Target, protein RacC: MITNYEATVVTTDDIVHEVNLEGKRIGYVIKTENKETPFTVVDIDGPSGNVKTLDEGVKKMCLVHIGKNLPAEKKAEFLATLIAMKLKGEI

Starting nanobody, numbered sequentially along its chain: EVQLVESGGGLVQPGGSLTLSCAASGFTSGINVMAWYRQAPGKKRELVAFIDDAGRTFYMDSVKGRFTISRDNAKNSVYLQMNSLRAEDTAVYYCAARKSGREFASWGQGTLVTVSS

Co-folded model of the target and the binder:
Amino acid sequence: MITNYEATVVTTDDIVHEVNLEGKRIGYVIKTENKETPFTVVDIDGPSGNVKTLDEGVKKMCLVHIGKNLPAEKKAEFLATLIAMKLKGEI
Amino acid sequence: EVQLVESGGGLVQPGGSLTLSCAASGFTSGINVMAWYRQAPGKKRELVAFIDDAGRTFYMDSVKGRFTISRDNAKNSVYLQMNSLRAEDTAVYYCAARKSGREFASWGQGTLVTVSS
Repeated sequence: MITNYEATVVTTDDIVHEVNLEGKRIGYVIKTENKETPFTVVDIDGPSGNVKTLDEGVKKMCLVHIGKNLPAEKKAEFLATLIAMKLKGEI
Repeated sequence: EVQLVESGGGLVQPGGSLTLSCAASGFTSGINVMAWYRQAPGKKRELVAFIDDAGRTFYMDSVKGRFTISRDNAKNSVYLQMNSLRAEDTAVYYCAARKSGREFASWGQGTLVTVSS
């Protein structure tokens, strides 16, 4: 299900990282001066969280985007899958 | 292919205000992000704020609530309203514009903002 999505990151200045999922821009991961969580995830609704690494920010943004764009009847299954993966340590 | 011209810098006292402007010209089709960066002497260039073509904005924490970025797509221009200025805001301010999937088109010569009592 989520393992077949392709994400790419385009970086212009080591600060602003554009995130594309399946060729579509879905948001940005911004390097900040916060020493513990130096990356801020920016999606359609603006800044939505801080993370420790660029990869974590990209992964979070992609999963949130996929979940938001699923039909309502598939969202519960998607969330249950993410919870199961988290409990197994896969994410 | 894109030319950027910054203006509006100057000398201002602490607590004062300035508005920076940046106009993009040349091959401006497809610009999706416009941003302000700044560089103080002896420091690395840092992002101050950006605005994209959907109106998403980002501000670094030290300027939130004091600075406002805005954009006029018809004029291919971006503005930075700077209020409650502090000495730490002293820097050369640079405008940048980016097309999707590409690095920023250019850095202009910049506009100097000096905040001094």

All structures and outcomes here come from computation, not from experiment.

## Mutant 1

Problem: Would the binder be predicted to bind better or worse after F58S and G101Y?

Solution: Worse, so the starting nanobody remains the working design. In CDR2, F58 rests against target I30, T32 and T40, while G101 in CDR3 only grazes the target. The mutant cannot be placed reliably, and either the lost ring or the added bulk could be responsible.

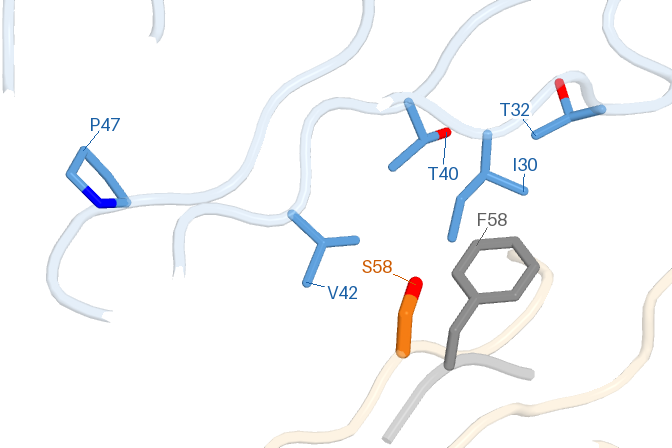
F58S beside target I30, T32 and T40, with the old side chain gray, the new one orange and target residues blue. Here and below, any dashes link polar atoms that lie close in one sampled model; a bond that most other predictions lack is treated as absent in the text.

## Mutant 2

Problem: Is T57I expected to improve, impair or maintain binding?

Solution: It likely maintains it and is not kept. This CDR2 position lies at the fringe, where threonine brushes target P47 and isoleucine brushes V42 as well.

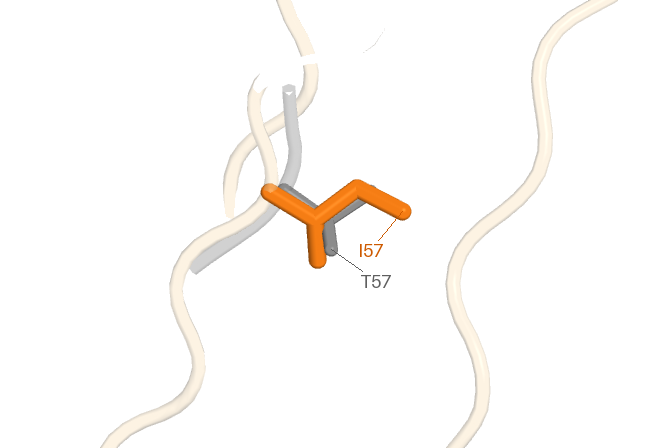
T57I, with no target residue near enough to draw.

## Mutant 3

Problem: What impact do R56V and A105Y have on predicted binding strength?

Solution: It increases, and both enter the working design. Valine preserves packing against target Y28 and I44 while removing a positive charge near target R25, which now forms a salt bridge with binder D52. In CDR3, Y105 gains contact with target T12. Relieved repulsion, added packing or both may contribute.

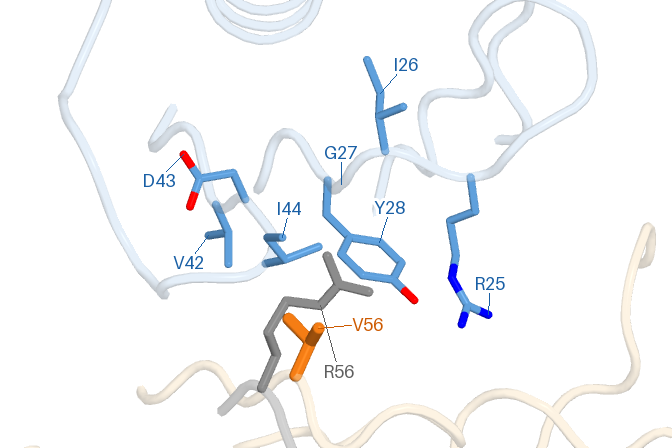
R56V among target R25, Y28, D43 and I44.

## Mutant 4

Problem: Does T57I leave predicted binding intact in this new background?

Solution: Yes, and it improves it, so I57 is kept. Both side chains merely skim target V42, although neighbouring binder V56 now packs against target D43. The benefit may be indirect and dependent on the surrounding residues.

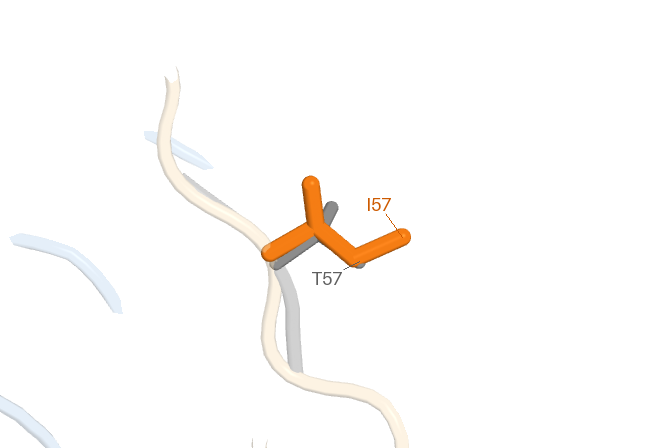
T57I, with no target residue within drawing range.

## Mutant 5

Problem: Is the target expected to be bound less tightly after V33P?

Solution: No, about equally tightly in the model, and the working design stands. In CDR1, V33 leans on target Y28, whereas proline makes no lasting contact, suggesting that this packing is dispensable.

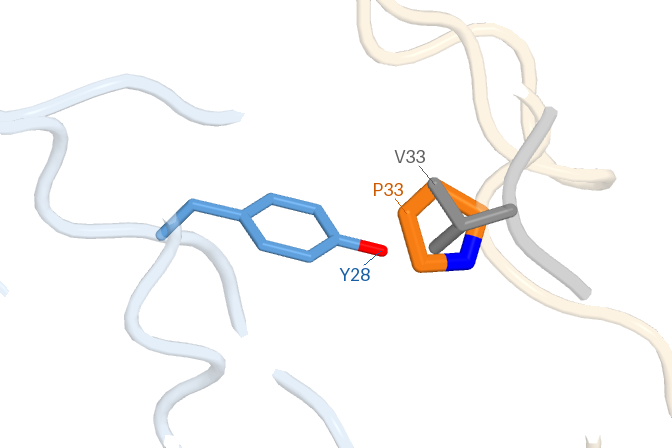
V33P near target Y28.

## Mutant 6

Problem: Would modelled binding be better or worse after D52L?

Solution: Far worse, so D52 stays. This CDR2 aspartate forms a salt bridge with target R25 and both hydrogen bonds to and packs against target Y28. Leucine can supply neither polar interaction, which probably explains why no dependable complex emerges.

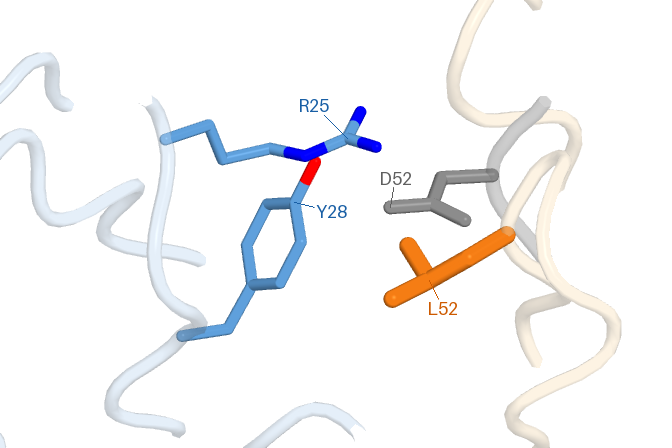
D52L beside target R25 and Y28.

## Mutant 7

Problem: Are V56R and F104L expected to improve, impair or maintain binding?

Solution: They likely impair it severely, and neither is kept. Arginine retains valine's packing partners but returns a positive charge to the vicinity of target R25. In CDR3, leucine loses the faint contact F104 has with target T12. Repulsion is a plausible cause, though the substitutions are not tested separately.

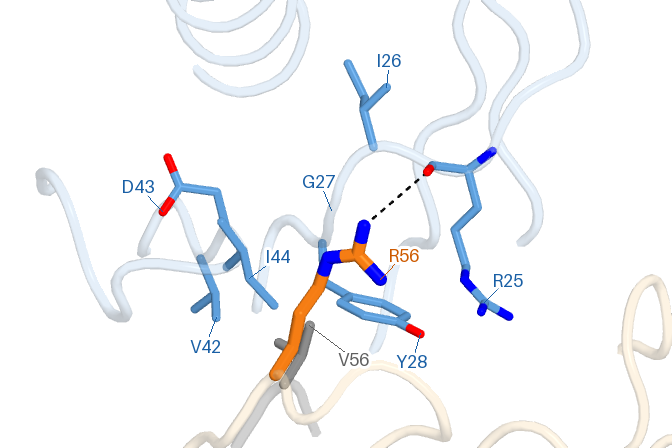
V56R among target R25, G27, Y28, D43 and I44.

## Mutant 8

Problem: How do D53Y and R98Y affect computed binding strength?

Solution: It decreases, and both are dropped. D53 in CDR2 pairs with target R25, and R98 in CDR3 with target E18. The neutral tyrosines forfeit these salt bridges, though Y98 still lies against target T12. New hydrogen bonds from binder N32 and S100 apparently fail to compensate.

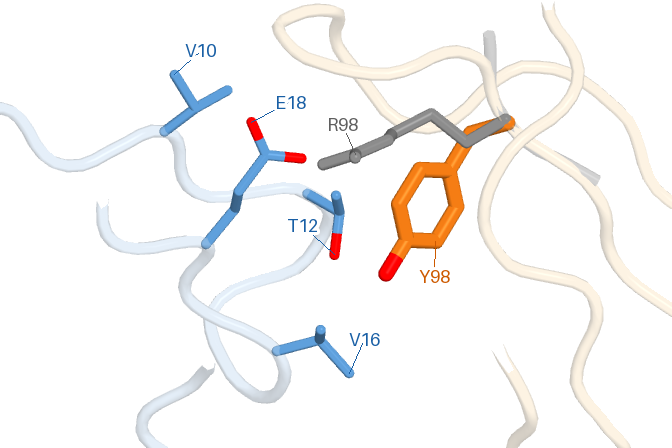
R98Y near target V10, T12, V16 and E18.

## Mutant 9

Problem: Does G101V leave predicted binding intact?

Solution: No, it impairs it, so glycine stays. Valine packs against target V10 and E18, where glycine hardly reaches V10. However, binder R98 and Y105 lose their packing on target T12, as does binder M60 on target T32. A branched side chain may disturb the fit of CDR3.

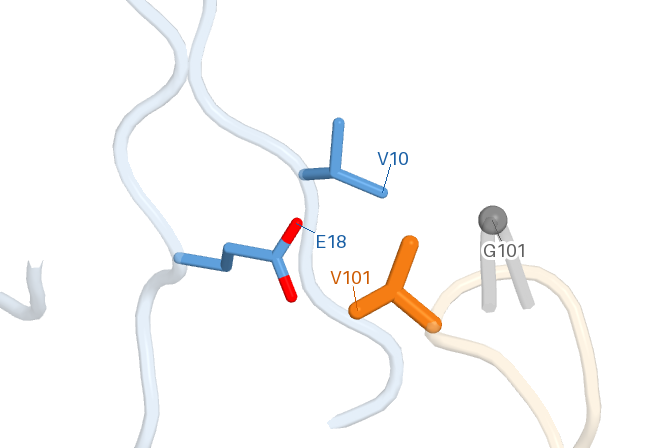
G101V beside target V10 and E18.

## Mutant 10

Problem: Will the target be bound less tightly in the model after F50Y and F58R?

Solution: Yes, far less tightly, and neither is adopted. In CDR2, F50 covers target V16, Y28 and I30, and F58 covers target I30, T32, T40 and V42. The mutant has no trustworthy placement. This largely nonpolar surface may tolerate the hydroxyl, the charge or both poorly.

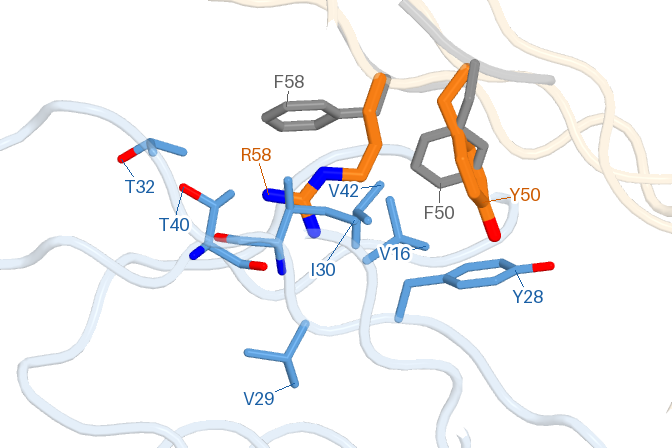
F50Y and F58R laid onto the earlier design's pose, near target V16, Y28, I30, T32, T40 and V42.

## Mutant 11

Problem: Would the binder be predicted to bind better or worse after V33S?

Solution: Better, and S33 joins the working design. Serine gives up valine's packing against target Y28 without finding a steady partner, and binder F50 loses its packing against target I30. The contacts do not explain the gain.

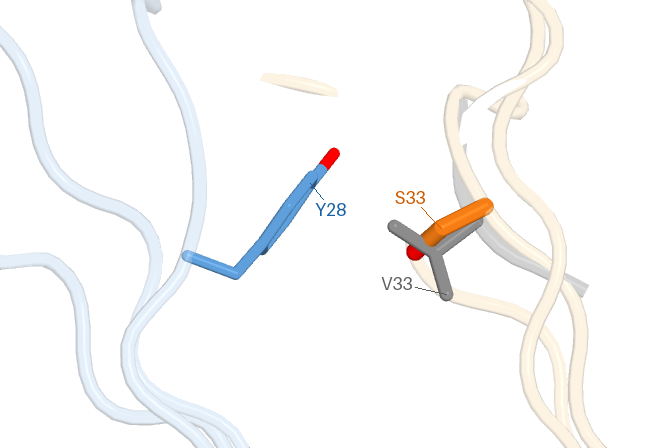
V33S near target Y28.

## Mutant 12

Problem: Are F50Q and D53E expected to improve, impair or maintain binding?

Solution: They likely impair it greatly and are discarded. Glutamine scarcely reaches target V16 and Y28, where F50 packs, and binder Y37 loses its hydrogen bond to target D13. E53 preserves the salt bridge with target R25, so the missing ring is the likelier cause, although this pair cannot establish that.

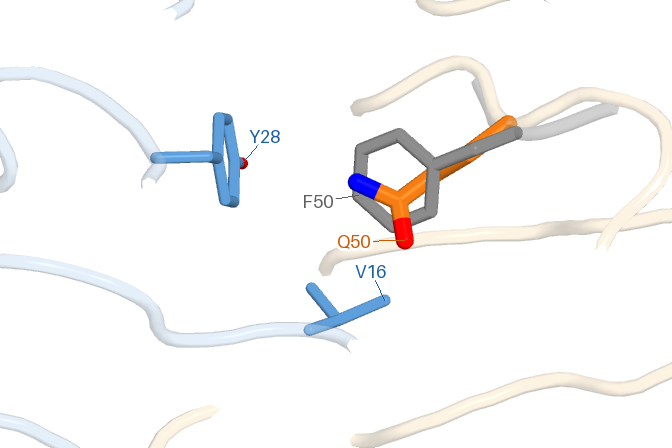
F50Q beside target V16 and Y28.

## Mutant 13

Problem: What impact do A54K and V56I have on predicted binding strength?

Solution: It is essentially unaffected, and neither is kept. Isoleucine meets the same target residues as valine. Unlike alanine, K54 in CDR2 packs against target R25 and hydrogen bonds to its backbone, but the adjacent positive charges may cancel that benefit.

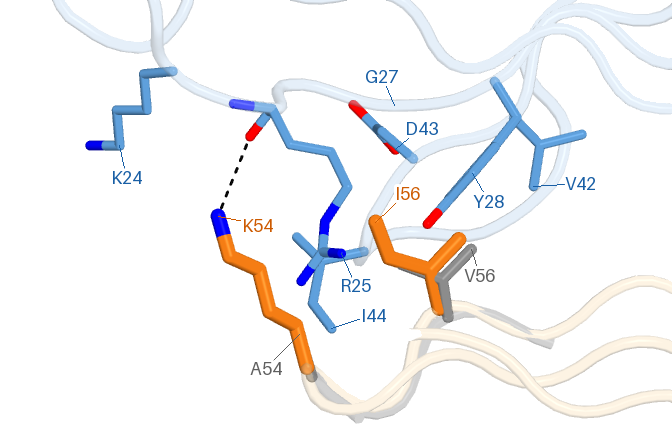
A54K and V56I near target R25, Y28, D43 and I44.

## Mutant 14

Problem: Does F58W leave modelled binding intact?

Solution: Yes, essentially untouched, and the working design retains F58. Tryptophan holds on to target I30 and V42 but no longer packs against T32, T40 or P47. A larger aromatic ring seems acceptable without offering an advantage.

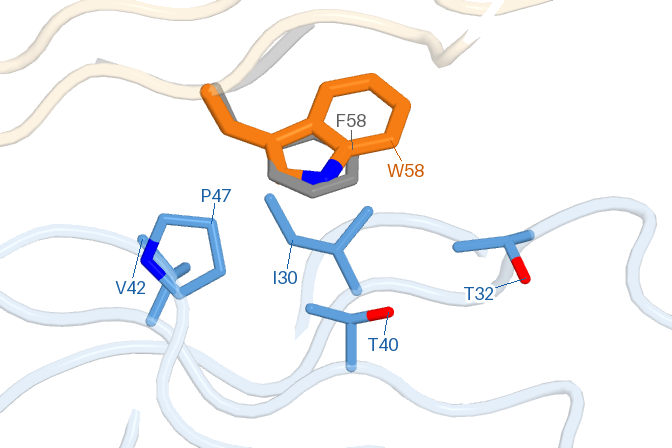
F58W among target I30, T32, T40, V42 and P47.

## Mutant 15

Problem: Is the target expected to be bound less tightly after E103K?

Solution: No, about equally tightly in the model, so E103 remains. Either side chain at this CDR3 position only skirts target V10, T11 and T12. These are uncharged, which may be why reversing the charge matters little.

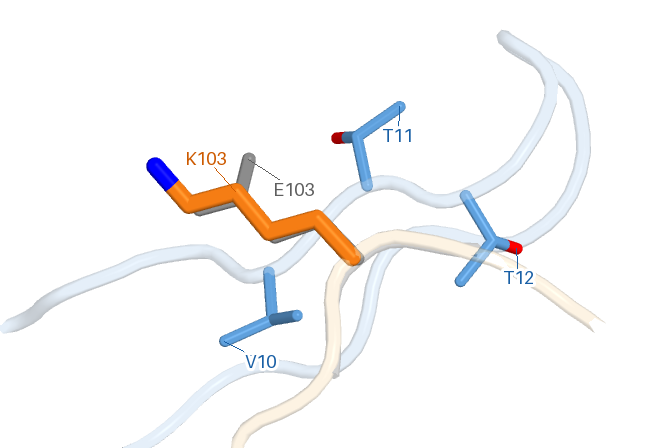
E103K near target V10, T11 and T12.

## Mutant 16

Problem: Would predicted binding be better or worse after F50A?

Solution: Far worse, and F50 stays. Alanine loses the ring's contacts with target V16 and Y28, while binder F58 and M60 stop packing against target V42 and T32, respectively. This lone substitution points to F50 as an anchor.

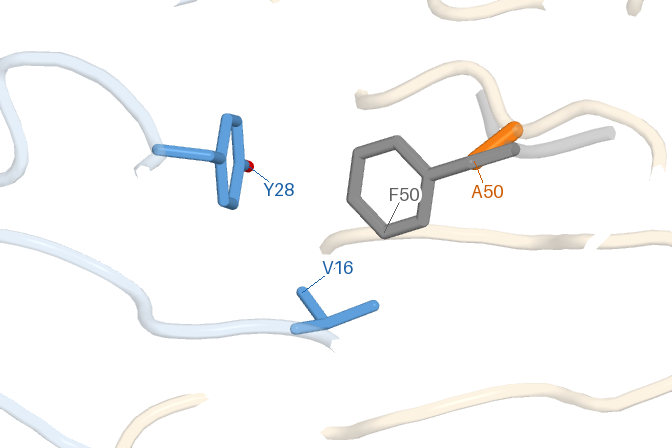
F50A beside target V16 and Y28.

## Mutant 17

Problem: With binder S33 in place, is D52L expected to improve, impair or maintain binding?

Solution: It likely impairs it severely and is rejected again. No reliable complex is obtained, presumably because leucine cannot replace the salt bridge to target R25 or the hydrogen bond to target Y28.

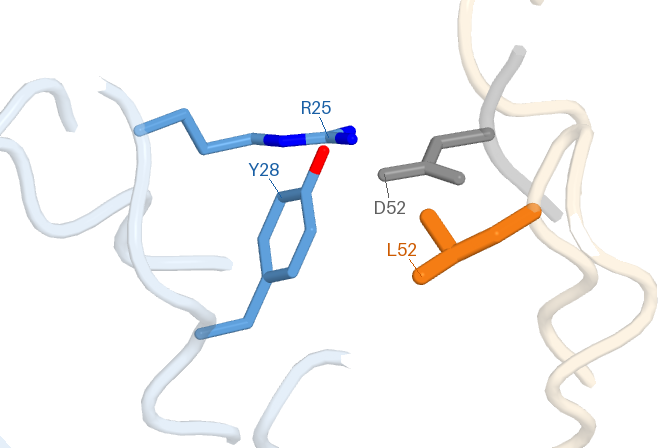
D52L next to target R25 and Y28.

## What the predictions favor

The best design of the series carries V33S, R56V, T57I and A105Y. It ranks far above the start, and its interface is predicted with moderate confidence.

Final sequence: EVQLVESGGGLVQPGGSLTLSCAASGFTSGINSMAWYRQAPGKKRELVAFIDDAGVIFYMDSVKGRFTISRDNAKNSVYLQMNSLRAEDTAVYYCAARKSGREFYSWGQGTLVTVSS

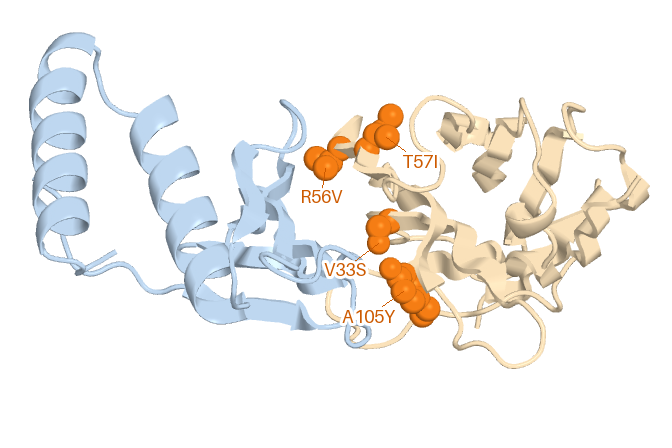
The whole final complex, with the target pale blue, the binder pale orange and side chains that differ from the start as orange spheres.

Against RacC, the predictions favor aromatic CDR2 side chains lying across the target's strands: phenylalanine at binder position 50, over target V16 and Y28, and phenylalanine or tryptophan at binder position 58, over target I30 and V42. Around these they favor complementary charges, above all binder D52 facing target R25 and Y28. Binder D53 and R98 pair with target R25 and E18, although those salt bridges are only removed together.

Near target R25, the preferred designs have valine or isoleucine at binder position 56, accompanied by Y105 against target T12. Binder S33 and I57 are also favored despite little direct contact, I57 only in the background containing V56 and Y105. The predictions argue against stripping the ring from binder position 50, putting leucine at 52 or adding bulk at 101, and, less certainly, against arginine at 56 or a small or charged residue at 58.